# Nanobody design against a bacterial YtkA-like domain-containing protein

The target was a YtkA-like domain-containing protein from bacteria.

Target sequence: MKALLMGMLLLGATPSAAPDAGSDAGQVSVATTVGTVASASGRLRVEVLSSMTPLRRGVQVFQVRVTDAASGKPVPGVVLSVQPWMPAMGHGISEVPRVTAREPGTFEVSDADLFMPGVWELRLTLKGAVEDSATVTLKLGR

Starting nanobody, numbered sequentially rather than by an antibody scheme: QVQLQESGGGLVQAGGSLRLSCAASGSDLSDAAMGWYRQAPGKQREFVAISYLDKTKYAGSVKGRFTISRDNAKNTVYLQMNSLEPEDTAVYYCNVVLDLKNYWGQGTQVTVSA

Here is the predicted structure of the unmutated complex.
Amino acid sequence: MKALLMGMLLLGATPSAAPDAGSDAGQVSVATTVGTVASASGRLRVEVLSSMTPLRRGVQVFQVRVTDAASGKPVPGVVLSVQPWMPAMGHGISEVPRVTAREPGTFEVSDADLFMPGVWELRLTLKGAVEDSATVTLKLGR
Amino acid sequence: QVQLQESGGGLVQAGGSLRLSCAASGSDLSDAAMGWYRQAPGKQREFVAISYLDKTKYAGSVKGRFTISRDNAKNTVYLQMNSLEPEDTAVYYCNVVLDLKNYWGQGTQVTVSA
Repeated sequence: MKALLMGMLLLGATPSAAPDAGSDAGQVSVATTVGTVASASGRLRVEVLSSMTPLRRGVQVFQVRVTDAASGKPVPGVVLSVQPWMPAMGHGISEVPRVTAREPGTFEVSDADLFMPGVWELRLTLKGAVEDSATVTLKLGR
Repeated sequence: QVQLQESGGGLVQAGGSLRLSCAASGSDLSDAAMGWYRQAPGKQREFVAISYLDKTKYAGSVKGRFTISRDNAKNTVYLQMNSLEPEDTAVYYCNVVLDLKNYWGQGTQVTVSA
């Protein structure tokens, strides 16, 4: 009986706009796009978001979304790695940021210690169902 | 205007140690990044180590062997280089970043013989 009732509610869900039940996420951070690029092949769109803008030096947590450039749909089945780099300084860091998959094509990048102000690149490598790369440029304040 | 002078380079056998110093003058450097880069013959200049506020970072190839330190009262940054290998042979450059501007020393030669 509940499965039939749940099916009817899903079909005619009038209160789907109401956030009072499943959307009570006081932990939901508003993330702002801080960079968007085409991948090296041009087949993917890579978007980097942060809930802590304007960006300042220190340990970052980013959300990264990987979508098909033509369709705009998330690209499932990929593994992301991230290498921060400061082009003007000619260095990266030896500690690799932690990457956690969230939704298909969506990743959380944490422990990214962009420890000094200035221009940083996030050098992204994608492997798995798609093999590609992207570089997203970020400007960090003090 | 920041001026930098490196010292402490020289010839050393593999497994040996050297300590580089870089004296900086011309500005208050308490909020500056201070670091070391190196350039081997025929290669691009590469990062070695940097100190900024309470943070230090090292290139993977030197981590555990090299130690950066600084004495803010003397406006001086040091690089202690232990367990030196022939691949560490390069000109070592002091670097200061102040107000997003890079300042460089003239370099000091380090040669590690087998």

All structures and binding outcomes here were computed, and none was measured.

## 1. Y52S/L53K

The Y52S/L53K variant was predicted to perform far worse against the target than the reference, at this point the starting design. In the reference, Tyr52 in the binder's CDR2 packed against target Arg57, Phe115, Met116 and Pro117, while its neighbour Leu53 only grazed Arg57. The variant could not be placed reliably on the target. Serine removed a broad aromatic surface and lysine brought a positive charge near an arginine, so either change could have contributed.

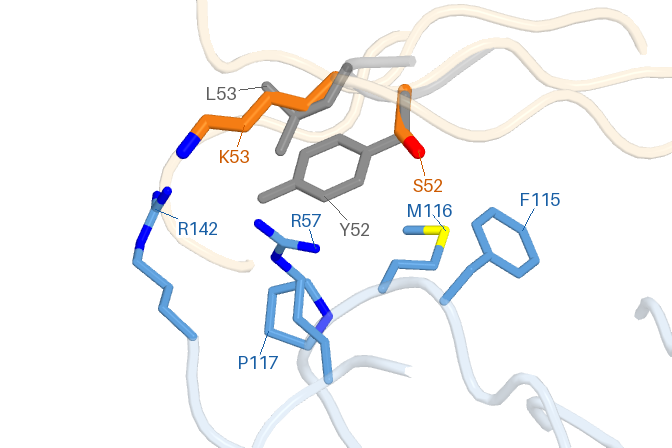
Y52S/L53K laid onto the reference pose, with old side chains in gray, new ones in orange, and target Arg57, Phe115, Met116, Pro117 and Arg142 in blue. Each close-up shows one of several predicted models, with close polar atoms joined by dashes; the text follows the consensus of the predictions, so the two can differ.

## 2. L53Y/V97M

Under L53Y/V97M, predicted affinity stayed about the same, and the reference was kept. Binder Tyr53 improved on the leucine's light touch, packing against target Arg57 and hydrogen bonding to Arg142. In CDR3, Val97 had rested on target Met89 and Met116, but Met97 kept only Met89. The salt bridge from framework Lys63 to target Glu95 also disappeared. Gains and losses may have cancelled.

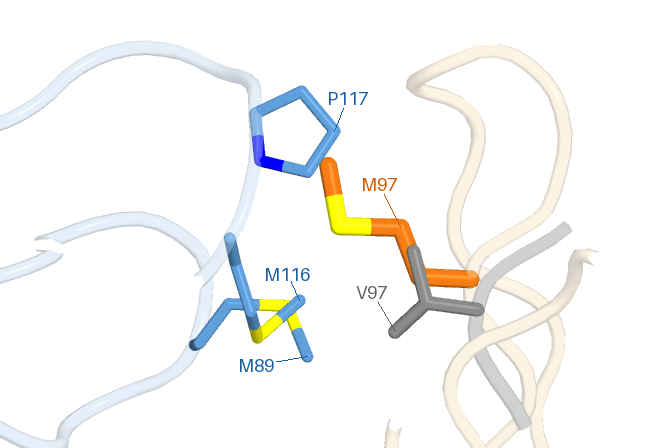
The V97M change beside target Met89, Met116 and Pro117.

## 3. K57G

Relative to the reference, K57G made the nanobody a poorer predicted binder and was dropped. Lys57 in CDR2 had formed salt bridges with target Glu95 and Asp113 and lain against Phe115. With glycine, no dependable binding pose emerged. Glycine offers no side chain for either polar or nonpolar contact and can loosen the backbone, so the result did not show that the charge itself mattered.

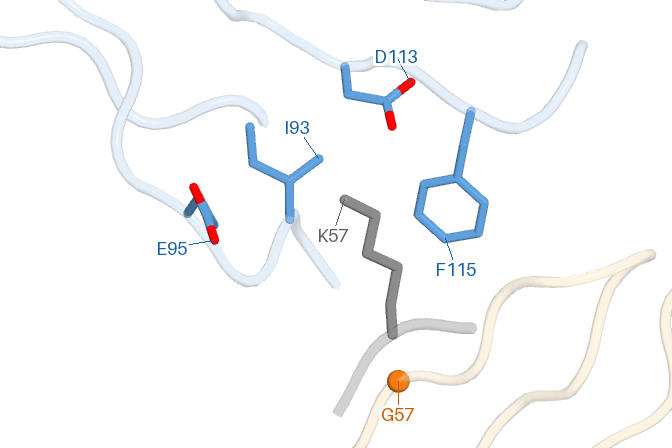
K57G beside target Ile93, Glu95, Asp113 and Phe115.

## 4. K55Q/D99V

K55Q/D99V was a predicted setback and was not carried forward. Lys55 in CDR2 had paired with target Asp113 and packed on Phe115, whereas the neutral glutamine only brushed them. Asp99 in CDR3 had formed a salt bridge with target Arg142, and valine found no steady partner. Losing these complementary charges probably explained the decline, although the share of each change was unknown.

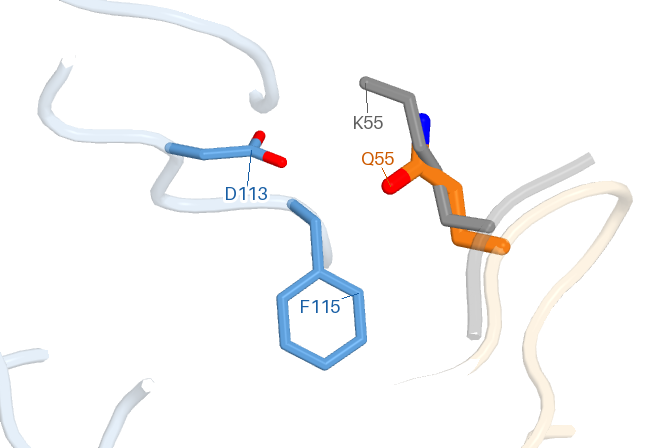
The K55Q change beside target Asp113 and Phe115.

## 5. L53G

With L53G, affinity was expected to stay roughly put, so the reference stood. Binder Leu53 had made only marginal contact with target Arg57, and glycine made no lasting contact, suggesting that the leucine contributed little. The salt bridges from binder Lys57 to target Asp113 and from binder Lys63 to target Glu95 also vanished at no evident cost.

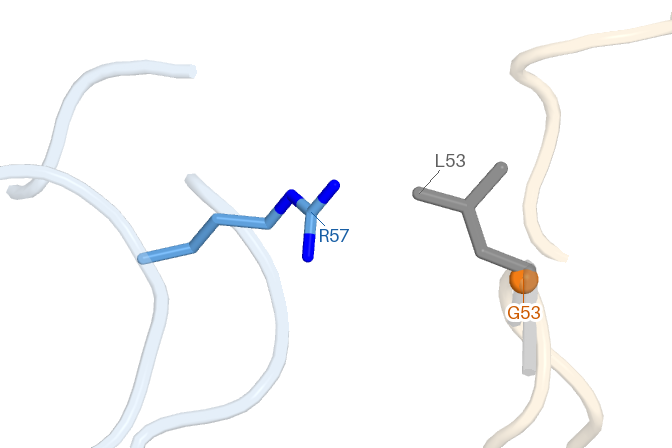
L53G beside target Arg57.

## 6. I50D

The I50D variant performed far worse than the reference in the prediction and was discarded. Ile50 in CDR2 had packed against target Phe115 and Met116, and the variant had no credible pose. Aspartate probably suited this nonpolar patch poorly, because burying a carboxylate strips away its water without supplying a compensating partner.

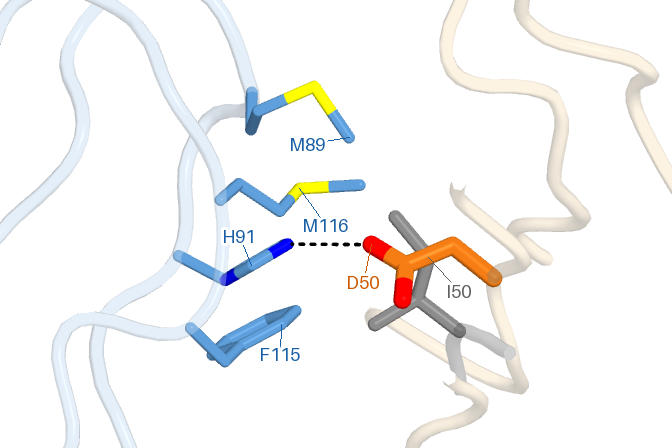
I50D beside target Met89, His91, Phe115 and Met116.

## 7. Y52L/L100V

Under Y52L/L100V, modelled affinity fell sharply, and neither change was retained. Leucine replaced the binder tyrosine that spanned target Arg57 and Phe115 to Pro117. In CDR3, valine shortened Leu100, which had only skimmed target Pro117 and Gly118. The resulting complex was too uncertain to interpret. The tyrosine's more extensive contacts made its loss the likelier cause, but this pair alone could not establish that.

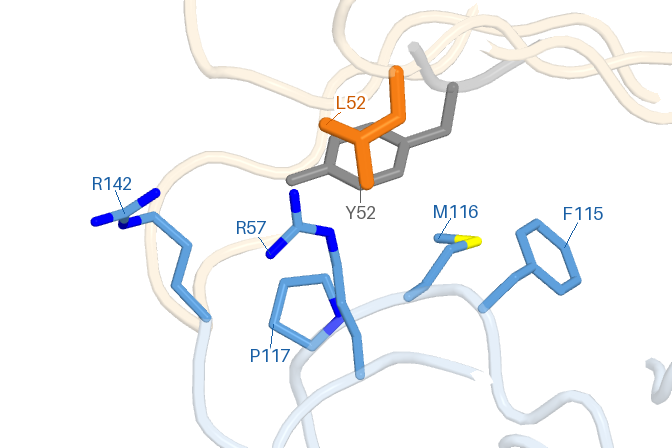
The Y52L change beside target Arg57, Phe115, Met116, Pro117 and Arg142.

## 8. Y52T

Y52T made the nanobody a far poorer predicted binder than the reference, which remained in place. No reliable pose was found, and this time the loss could be assigned to binder position 52 alone. Threonine kept a hydroxyl group but was presumably too short to cover the surface around target Phe115, Met116 and Pro117 as the ring had.

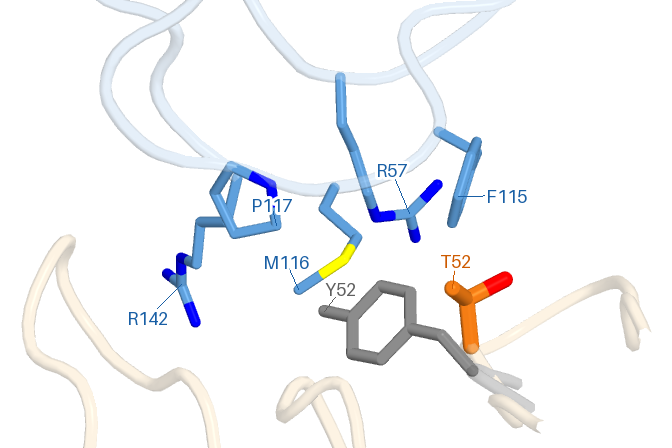
Y52T beside target Arg57, Phe115, Met116, Pro117 and Arg142.

## 9. N102V

N102V came out as a neutral change in the prediction and was not adopted. Asn102 in CDR3 had only just reached target Ala88 and Met89, and valine did the same. Swapping a short polar side chain for a short nonpolar one apparently mattered little when neither engaged the target closely.

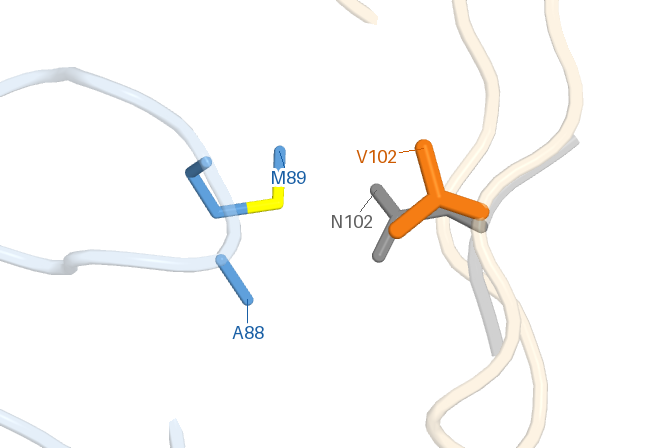
N102V beside target Ala88 and Met89.

## 10. A33V/Y52R

With A33V/Y52R, affinity was expected to decrease greatly, and the reference was unchanged. Ala33 in CDR1 had sat against target Met116, which also supported binder Tyr52. The variant did not settle into a trustworthy pose. Valine may have crowded the methionine, while arginine removed the aromatic ring and put a like charge near target Arg57. The effect of A33V alone remained unknown.

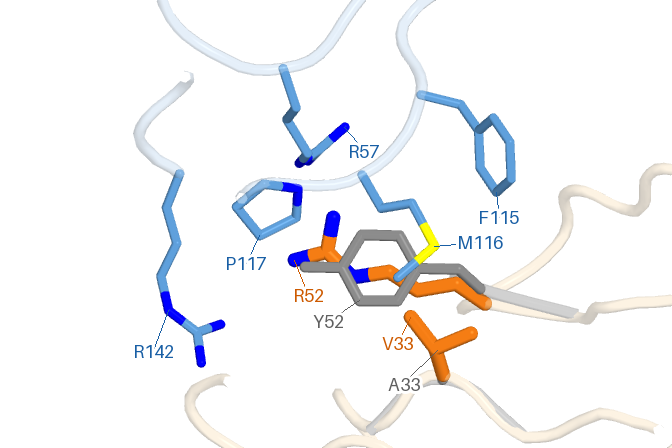
A33V/Y52R laid onto the reference pose, beside target Arg57, Phe115, Met116, Pro117 and Arg142.

## 11. Y52L

The Y52L variant was computed to perform far worse than the reference and was set aside. It lacked a convincing pose even with binder Leu100 intact, so this change was enough to account for the result of variant 7. Hydrophobicity alone seemed insufficient here: leucine lacks the flat face and reach with which tyrosine met target Arg57 and Phe115 to Pro117.

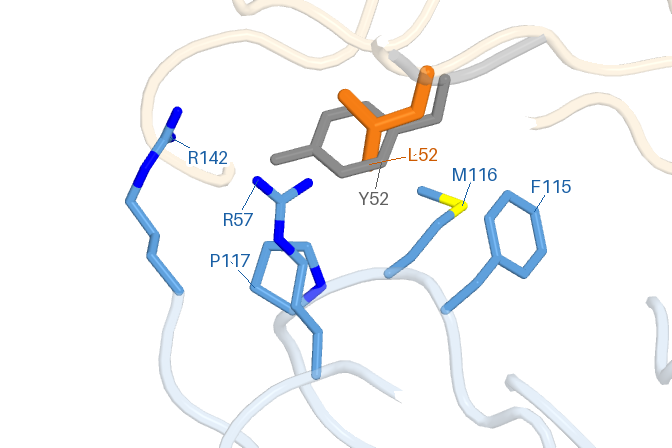
Y52L beside target Arg57, Phe115, Met116, Pro117 and Arg142.

## 12. K57H

Under K57H, predicted affinity moved upward, and this variant became the reference. Binder His57 gave up the lysine's salt bridges to target Glu95 and Asp113 but stayed against Phe115. It also packed on target Ile93 and hydrogen bonded to both the backbone and side chain of Ser94. Elsewhere, binder Ala33 lost its packing on target Met116. A close fit to Ile93 and Ser94 appeared to be worth more than the charge pairs, which often contribute little when exposed to water.

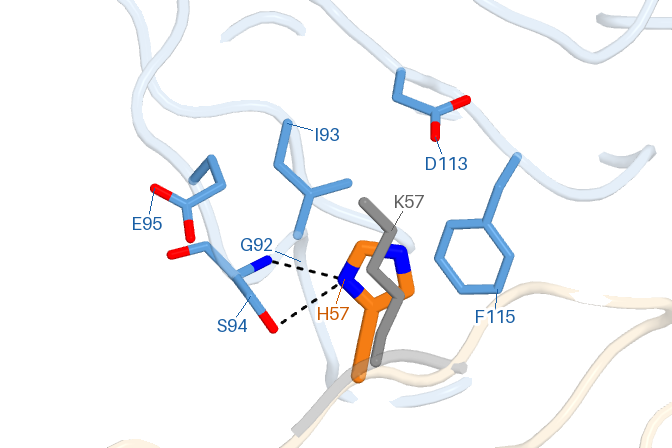
K57H beside target Gly92, Ile93, Ser94, Glu95, Asp113 and Phe115.

## 13. Y52L

Relative to the new reference, Y52L gave a far poorer predicted binder and was not kept. Replacing the tyrosine that lay across target Arg57 and Phe115 to Pro117 again left the pose unresolved. Binder His57 evidently could not compensate for the missing ring.

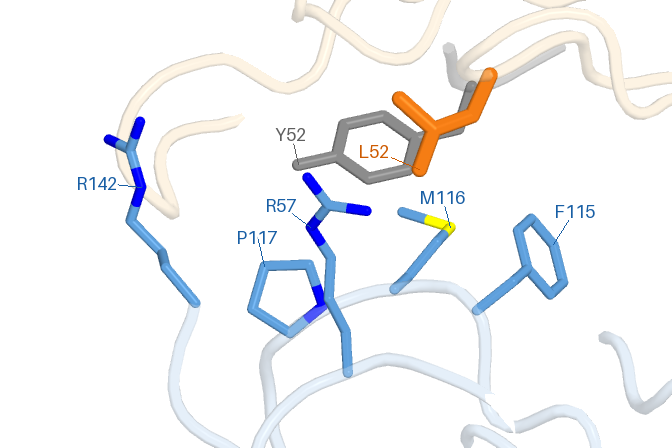
Y52L beside target Arg57, Phe115, Met116, Pro117 and Arg142.

## 14. H57D/N102Q

H57D/N102Q was a large predicted improvement, and both changes were carried forward. Binder Asp57 kept the hydrogen bonds to target Ser94 and packed against it, but lost the histidine's packing on Ile93 and Phe115. Binder Asn102 had merely brushed target Met89, whereas Gln102 packed on it and hydrogen bonded to the backbone of Ala88. Glutamine's extra methylene plausibly supplied reach that asparagine and valine lacked.

In addition, binder Ala33 regained target Met116, and binder Lys63 formed a hydrogen bond to target Ser94. Neither change was tested alone, so the gain belonged to the pair.

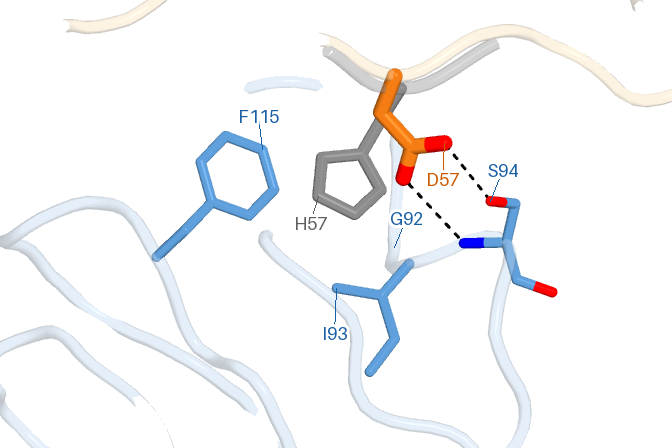
The H57D change beside target Gly92, Ile93, Ser94 and Phe115.

## 15. D57L

With D57L, affinity was expected to increase, and the variant became the reference. Binder Leu57 traded the aspartate's hydrogen bonds to target Ser94 for packing against His91, Ile93, Ser94 and Phe115. Binder Leu100 also settled onto target Pro117, while binder Lys63 lost its links to target Ser94 and Glu95. Taken with the glycine, lysine, histidine and aspartate results, this suggested that the site rewarded close contact around Ile93 and Ser94 and needed no particular charge.

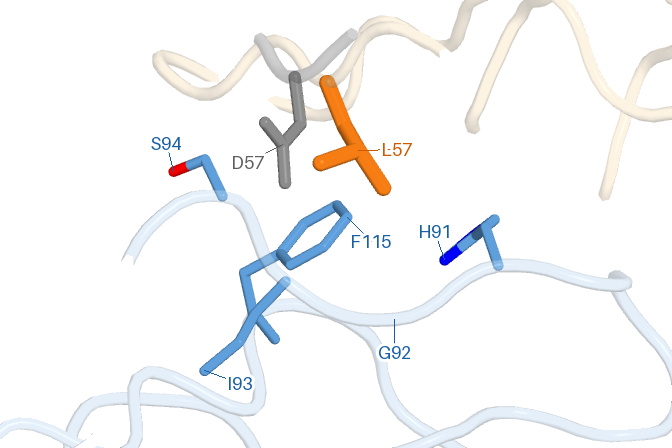
D57L beside target His91, Gly92, Ile93, Ser94 and Phe115.

## Final design and target preferences

Variant 15 was the best overall, differing from the start by K57L/N102Q. It was predicted to bind far better than the starting design, with a confidently modelled interface.

Final sequence: QVQLQESGGGLVQAGGSLRLSCAASGSDLSDAAMGWYRQAPGKQREFVAISYLDKTLYAGSVKGRFTISRDNAKNTVYLQMNSLEPEDTAVYYCNVVLDLKQYWGQGTQVTVSA

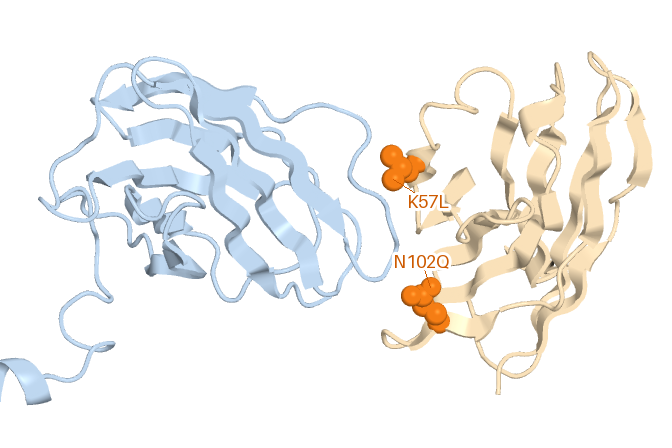
The final complex, with the target in pale blue, the binder in pale orange and the side chains that differ from the start as orange spheres.

The predictions favored nonpolar cover over the target's loops around Met89 to Ser94 and Phe115 to Pro117. On the binder, that meant an aromatic Tyr52, a hydrophobic Ile50 and a close-packing residue at 57, ideally leucine among those tried. Binder Tyr37 and Gln102, neither tested in isolation, combined packing on target Met89 with hydrogen bonds to the target backbone. Binder Phe47, Val97 and Leu100 added packing on target His91, Met89 and Pro117, respectively.

The favored designs also kept complementary charges, with binder Lys55 facing target Asp113 and binder Asp31 and Asp99 facing target Arg142. Salt bridges to target Glu95 appeared dispensable, as did the side chain at binder position 53. The predictions argued against replacing the binder's Tyr52 with a nonaromatic residue, putting aspartate at 50 or glycine at 57, and neutralizing Lys55 and Asp99 together.